# Reading a minibinder's interface with a terminase

The target is a terminase from the Terrabacteria group, or possibly one domain of it.

Target sequence: MAVPTAKRLREYLGDRYTESDEELIDLYIDTHKFYRRLKKEVAENPLMMRHTNKAGAENLVKNPLAIELTKTVTTLNNLLKSLDLTPAQRKELNAGGDDDDDGFGKF

The starting binder has 93 residues: SSDLQEELMEEYLKLPKFAFEVHSKIILDENKSLKNRENALEALIHMHKDMEDLAKYVDNPELKELIEEIKEKLPEFEKKIAEARKEDARRNQ

The site is mostly helical. It mixes nonpolar target residues, such as L24, L27 and F34, with charged ones, such as E23, R37, E68 and K71. The binder approaches it mainly through its first two helices.

All structures and effects here are a model's predictions, plausible but never checked by experiment. Each step makes one or two substitutions in the baseline, the best binder so far, and is compared with it.

## Step 1: What do K32A and L54F do?

Result: With K32A and L54F, predicted binding is much weaker, and the baseline stays.

The binder's K32, in a loop, donates a hydrogen bond to target S20, which alanine cannot do. L54, on helix 2, only grazes target E68 and K71, and phenylalanine adds bulk there. The model cannot place this variant reliably, so its contacts are unknown and neither substitution can be singled out.

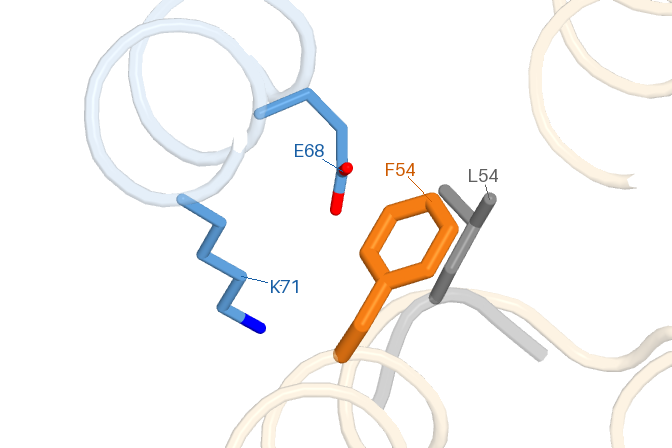
L54F beside target E68 and K71, with the old side chain in gray, the new one in orange and target residues in blue. The close-ups each come from a single predicted structure, whose polar contacts are dashed; the discussion ignores those that don't recur across predictions.

## Step 2: How do E7Y and V22H affect helix 1?

Result: Predicted affinity falls sharply with E7Y and V22H, and both are dropped.

Binder E7 forms a salt bridge with target R37, while V22 rests against target E23 and L24. Tyrosine removes the charge from the first contact, and histidine brings a larger, polar ring to the second. No dependable structure emerges to show which matters.

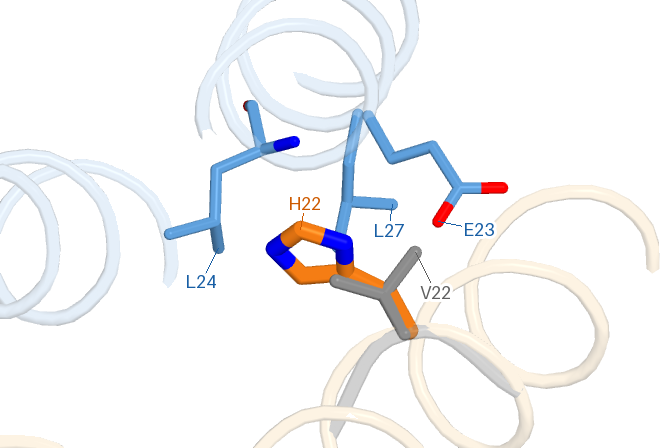
V22H, laid onto the earlier design's pose, with target E23, L24 and L27.

## Step 3: What comes of Y12M with L54Y?

Result: Y12M and L54Y give weaker predicted binding, so neither is kept.

On helix 1, methionine preserves Y12's contact with target F34 and also reaches E68. On helix 2, Y54 lies against target P64 and E68, where leucine made only light contact. Binder N39 also gains a hydrogen bond to the backbone of target K81. These contacts do not explain the loss, though giving up an aromatic partner for F34 could contribute.

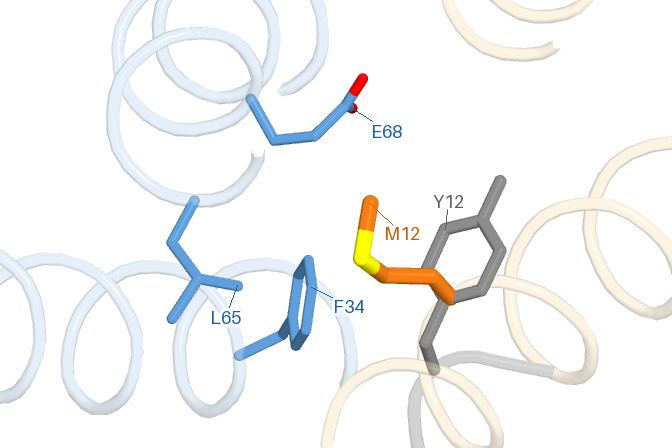
Y12M with target F34, L65 and E68.

## Step 4: What happens with L4G and F18L?

Result: Predicted affinity falls with L4G and F18L, leaving the baseline unchanged.

Binder position 4 has no consistent target contact before or after. F18 lies against target D26 and L27, whereas leucine meets only L27. Elsewhere, binder L8 gains contact with target F34, but the E7 salt bridge to target R37 disappears. Glycine may loosen the start of helix 1, although the two substitutions cannot be separated.

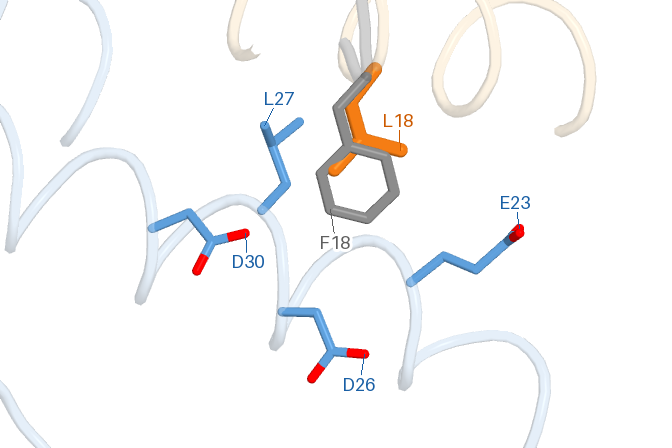
F18L with target E23, D26, L27 and D30.

## Step 5: How does A19Y fare?

Result: A19Y makes predicted binding stronger and enters the baseline.

Alanine at this helix 1 position touches only target L27. Tyrosine keeps that contact and extends to target T75 and L79, probably covering nonpolar surface that a methyl group cannot reach. Binder H23 also gains a hydrogen bond to target S82, and binder K32 a salt bridge to target D21.

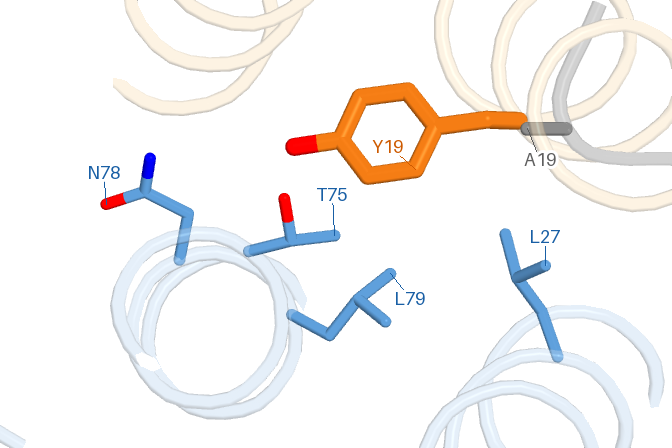
A19Y with target L27, T75, N78 and L79.

## Step 6: What does D50H do on helix 2?

Result: D50H leaves predicted affinity about the same and is not adopted.

Histidine, like the aspartate it replaces, sits against target K71, and it adds a hydrogen bond to target E68. Binder M47 also comes into contact with target T75. The new bond may simply offset the loss of a negative charge near the lysine.

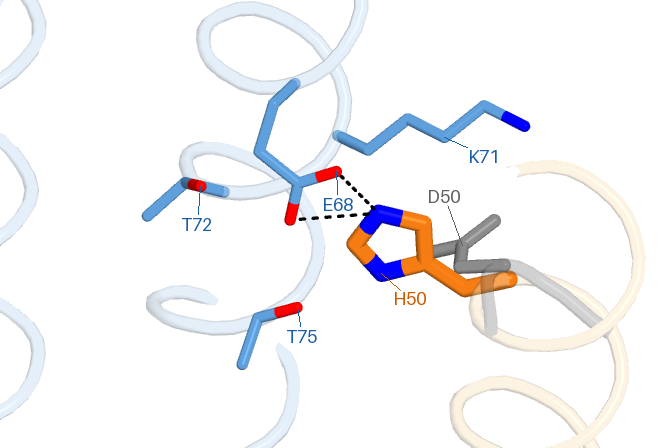
D50H with target E68, K71, T72 and T75.

## Step 7: What follows from L8M and A43V?

Result: With L8M and A43V, predicted binding is far weaker, and the pair is discarded.

In the baseline, L8 on helix 1 nestles against target R37 and L65, and A43 on helix 2 meets target N78. Both replacements are nonpolar but change the shape: methionine is longer and more flexible, valine branched. The modelled complex is too uncertain to reveal new contacts.

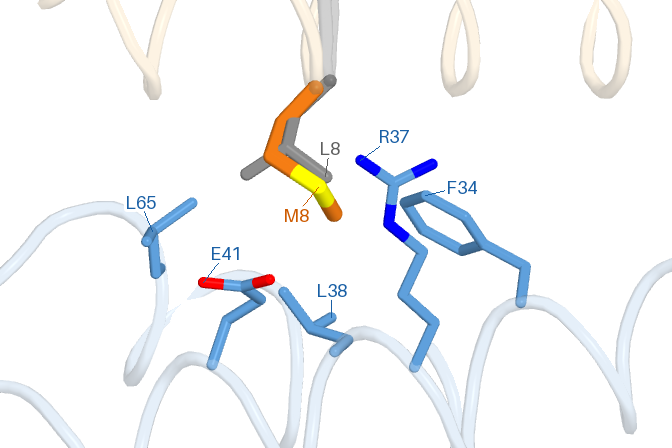
L8M with target F34, R37, L38, E41 and L65.

## Step 8: What about L8Q?

Result: Predicted affinity falls with L8Q, so leucine stays.

Glutamine trades leucine's contacts with target R37 and L65 for a hydrogen bond to target E41. Its binder neighbors lose contacts too: L4 with target E41, E7 with R37 and E11 with F34. A backbone hydrogen bond appears between binder D50 and target K71. Nonpolar packing at position 8 seems to seat this end of helix 1 better than an amide can.

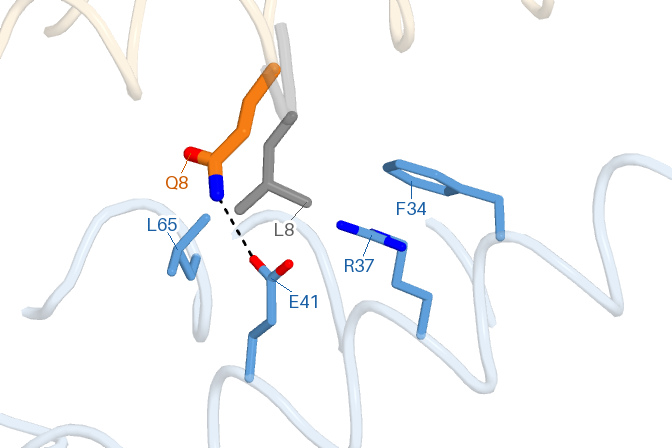
L8Q with target F34, R37, E41 and L65.

## Step 9: What does A43V do alone?

Result: A43V by itself makes predicted binding much weaker and is set aside.

The model again finds no reliable arrangement. Alanine's methyl group sits against target N78, perhaps with no room for a branch, and valine is also less suited to a helix. This substitution could account for step 7 alone, leaving the effect of L8M unknown.

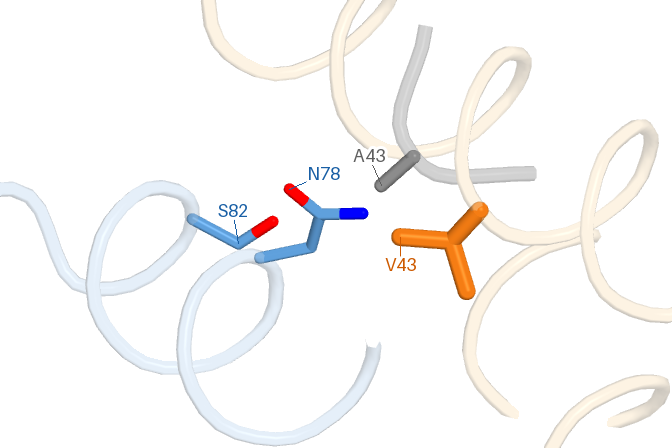
A43V with target N78 and S82.

## Step 10: How do P16I and F18K play out?

Result: Predicted affinity rises with P16I and F18K, and both join the baseline.

Binder position 16 makes no lasting target contact as either residue, but removing a proline may steady helix 1. At position 18, phenylalanine touches target E23, D26 and L27, while lysine keeps only L27. A positive charge might suit the acidic surroundings, though no salt bridge appears. The contacts alone do not explain the gain or say which substitution supplies it.

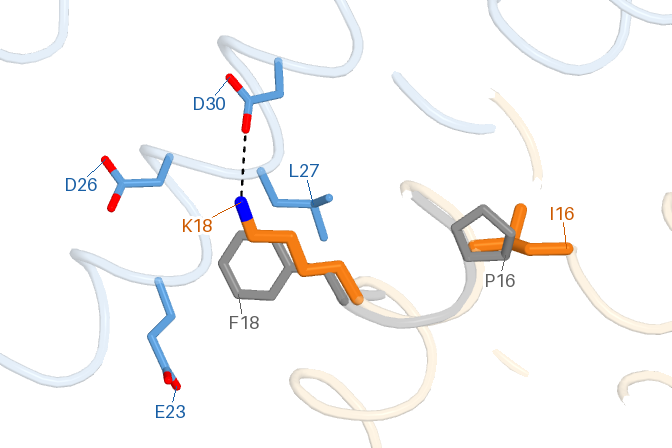
F18K and P16I with target E23, D26, L27 and D30.

## Step 11: What do E7M and V58A change?

Result: Predicted binding is essentially unchanged by E7M and V58A, and the baseline stands.

Methionine gives up binder E7's salt bridge and only brushes target R37. Binder position 58, in a loop, has no regular target contact either way. The salt bridge appears dispensable, perhaps because binder E11 also pairs with R37.

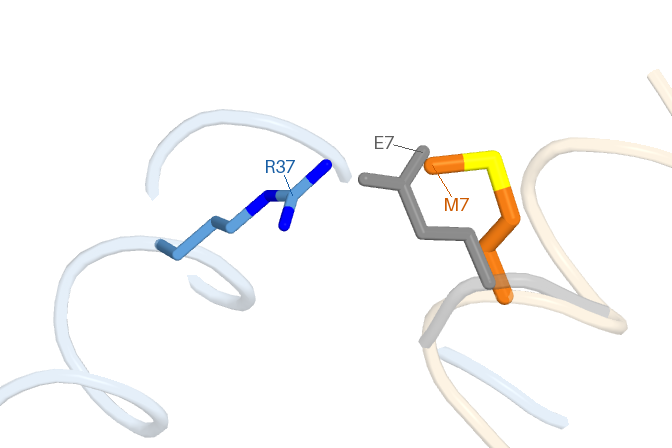
E7M with target R37.

## Step 12: What is the effect of K18S and N39S?

Result: K18S and N39S hold predicted affinity roughly level, and neither is carried forward.

Serine at binder position 18 retains only slight contact with target L27. On helix 2, position 39 skims target K81 before and after. Binder K32 loses its hydrogen bond to target S20. The lysine at 18 thus seems inessential, which hints that step 10 owes more to removing proline or phenylalanine.

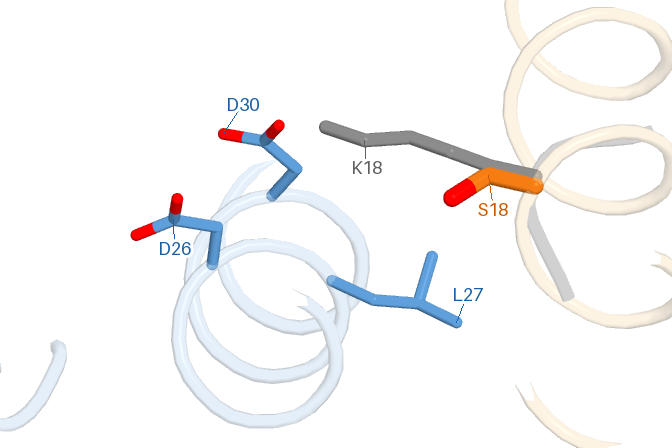
K18S with target D26, L27 and D30.

## Step 13: What does E7Y do alone?

Result: With E7Y, predicted binding is about as strong as before, and the baseline keeps E7.

Tyrosine replaces the salt bridge to target R37 with a glancing contact, much as methionine does. That makes V22H the likelier cause of the loss in step 2, although the baseline has changed since then.

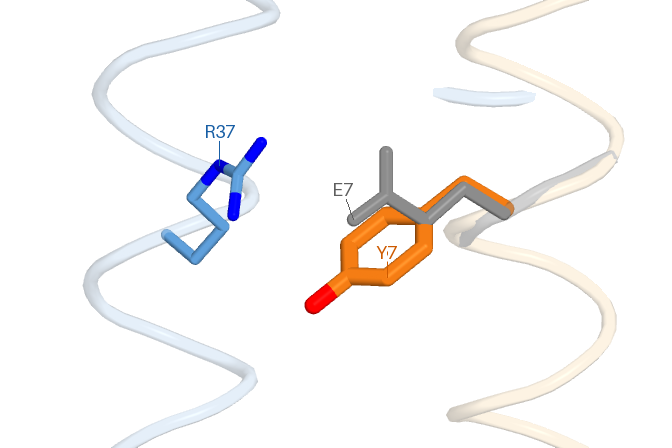
E7Y with target R37.

## Step 14: What happens with L4Q and E11Q?

Result: Predicted affinity holds steady with L4Q and E11Q, and they are not retained.

Binder position 4 now lies against target E41, as either leucine or glutamine. Q11 preserves E11's contact with target F34 and turns its salt bridge with R37 into a hydrogen bond. A neutral residue of similar shape apparently serves, at least with binder E7 still present.

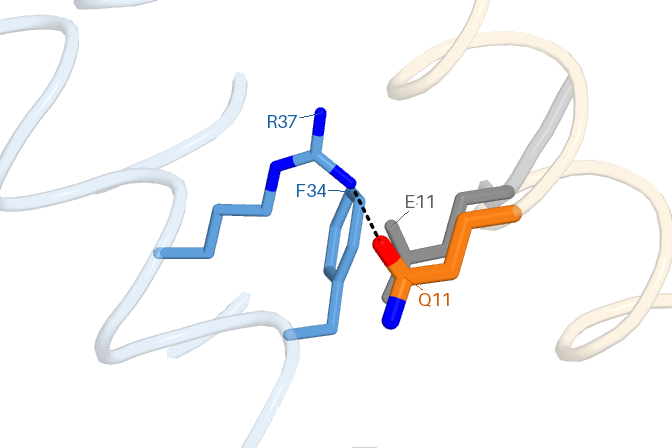
E11Q with target F34 and R37.

## Step 15: How do Y12L and L15A fare?

Result: Y12L and L15A make predicted binding far weaker, and both are dropped.

Binder L15 fits against target D30, T31 and F34, but alanine loses these and just grazes L27. Leucine at 12 still meets target F34 and adds E68. New contacts from binder V22 to target L27 and from binder D50 to target K71 do not compensate. A gap at position 15 is a plausible cause, but this is also the second losing variant to remove Y12's ring.

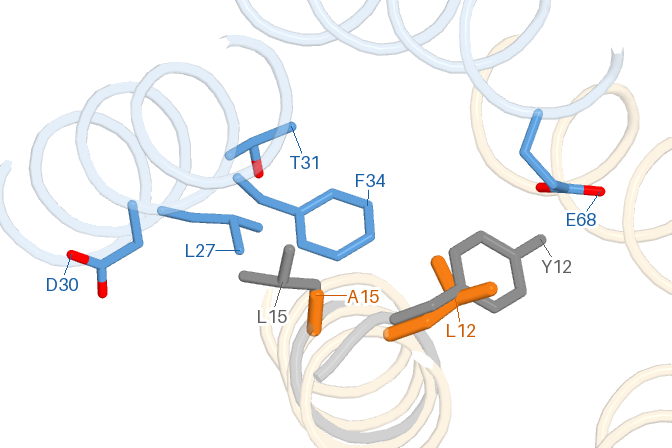
L15A and Y12L with target L27, D30, T31, F34 and E68.

## Step 16: What do H23W and D50H do together?

Result: Predicted affinity rises with H23W and D50H, and both are kept.

On helix 1, tryptophan maintains histidine's hydrogen bond to target S82 and lays its larger ring against target N78 and L79. H50 stays against target K71 without aspartate's salt bridge. Binder Y12 and Y19 gain hydrogen bonds to target E68 and T31, respectively, while the L15 contact with T31 and the K32 bond to S20 vanish. Since D50H alone changes little in step 6, tryptophan probably drives the gain, though it is never tested alone.

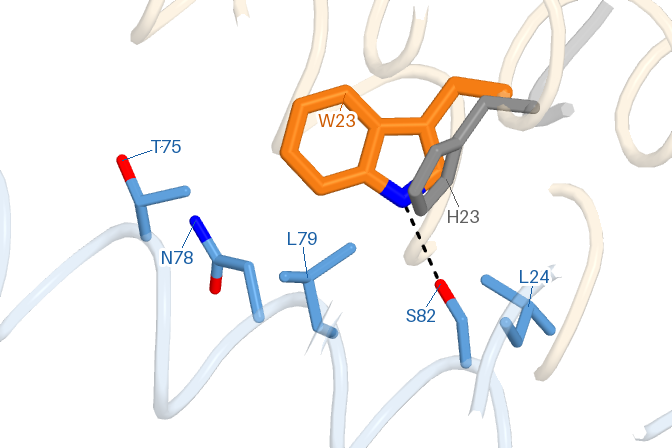
H23W with target L24, T75, N78, L79 and S82.

## What this target wants

The best design comes from step 16 and carries P16I, F18K, A19Y, H23W and D50H. Its modelled interface is confident, and its predicted binding is much stronger than the starting binder's.

Final sequence: SSDLQEELMEEYLKLIKKYFEVWSKIILDENKSLKNRENALEALIHMHKHMEDLAKYVDNPELKELIEEIKEKLPEFEKKIAEARKEDARRNQ

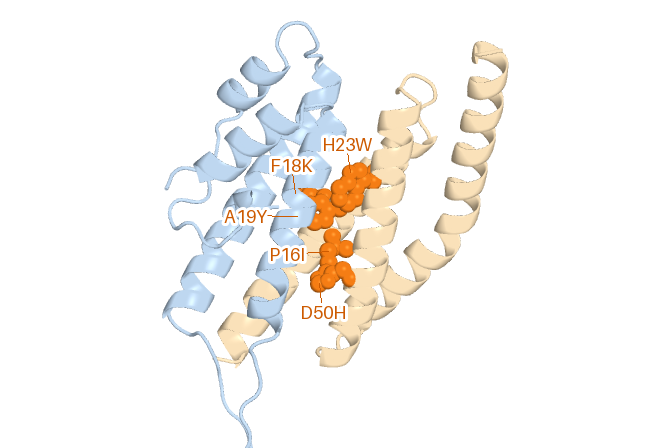
The final complex, with the target in pale blue, the binder in pale orange and side chains that differ from the start as orange spheres.

The predictions favor nonpolar and aromatic side chains along binder helix 1. Tyrosine at 19, the only gain traced to a single substitution, spans target L27, T31, T75 and L79. Tryptophan at 23 covers target N78 and L79 while bonding to S82. Leucine at 8 suits target R37 and L65. Paired substitutions also support keeping binder Y12 and L15 against target F34, and V22 against target L24. On helix 2, the preference is for a small alanine at 43, facing target N78.

Charge seems to matter less, as binder positions 7, 11, 18 and 50 each accept a neutral replacement. The predictions argue against glutamine at 8 and valine at 43, and more tentatively against shrinking 12 and 15, histidine at 22, aromatic rings at 54, and glycine or proline in helix 1.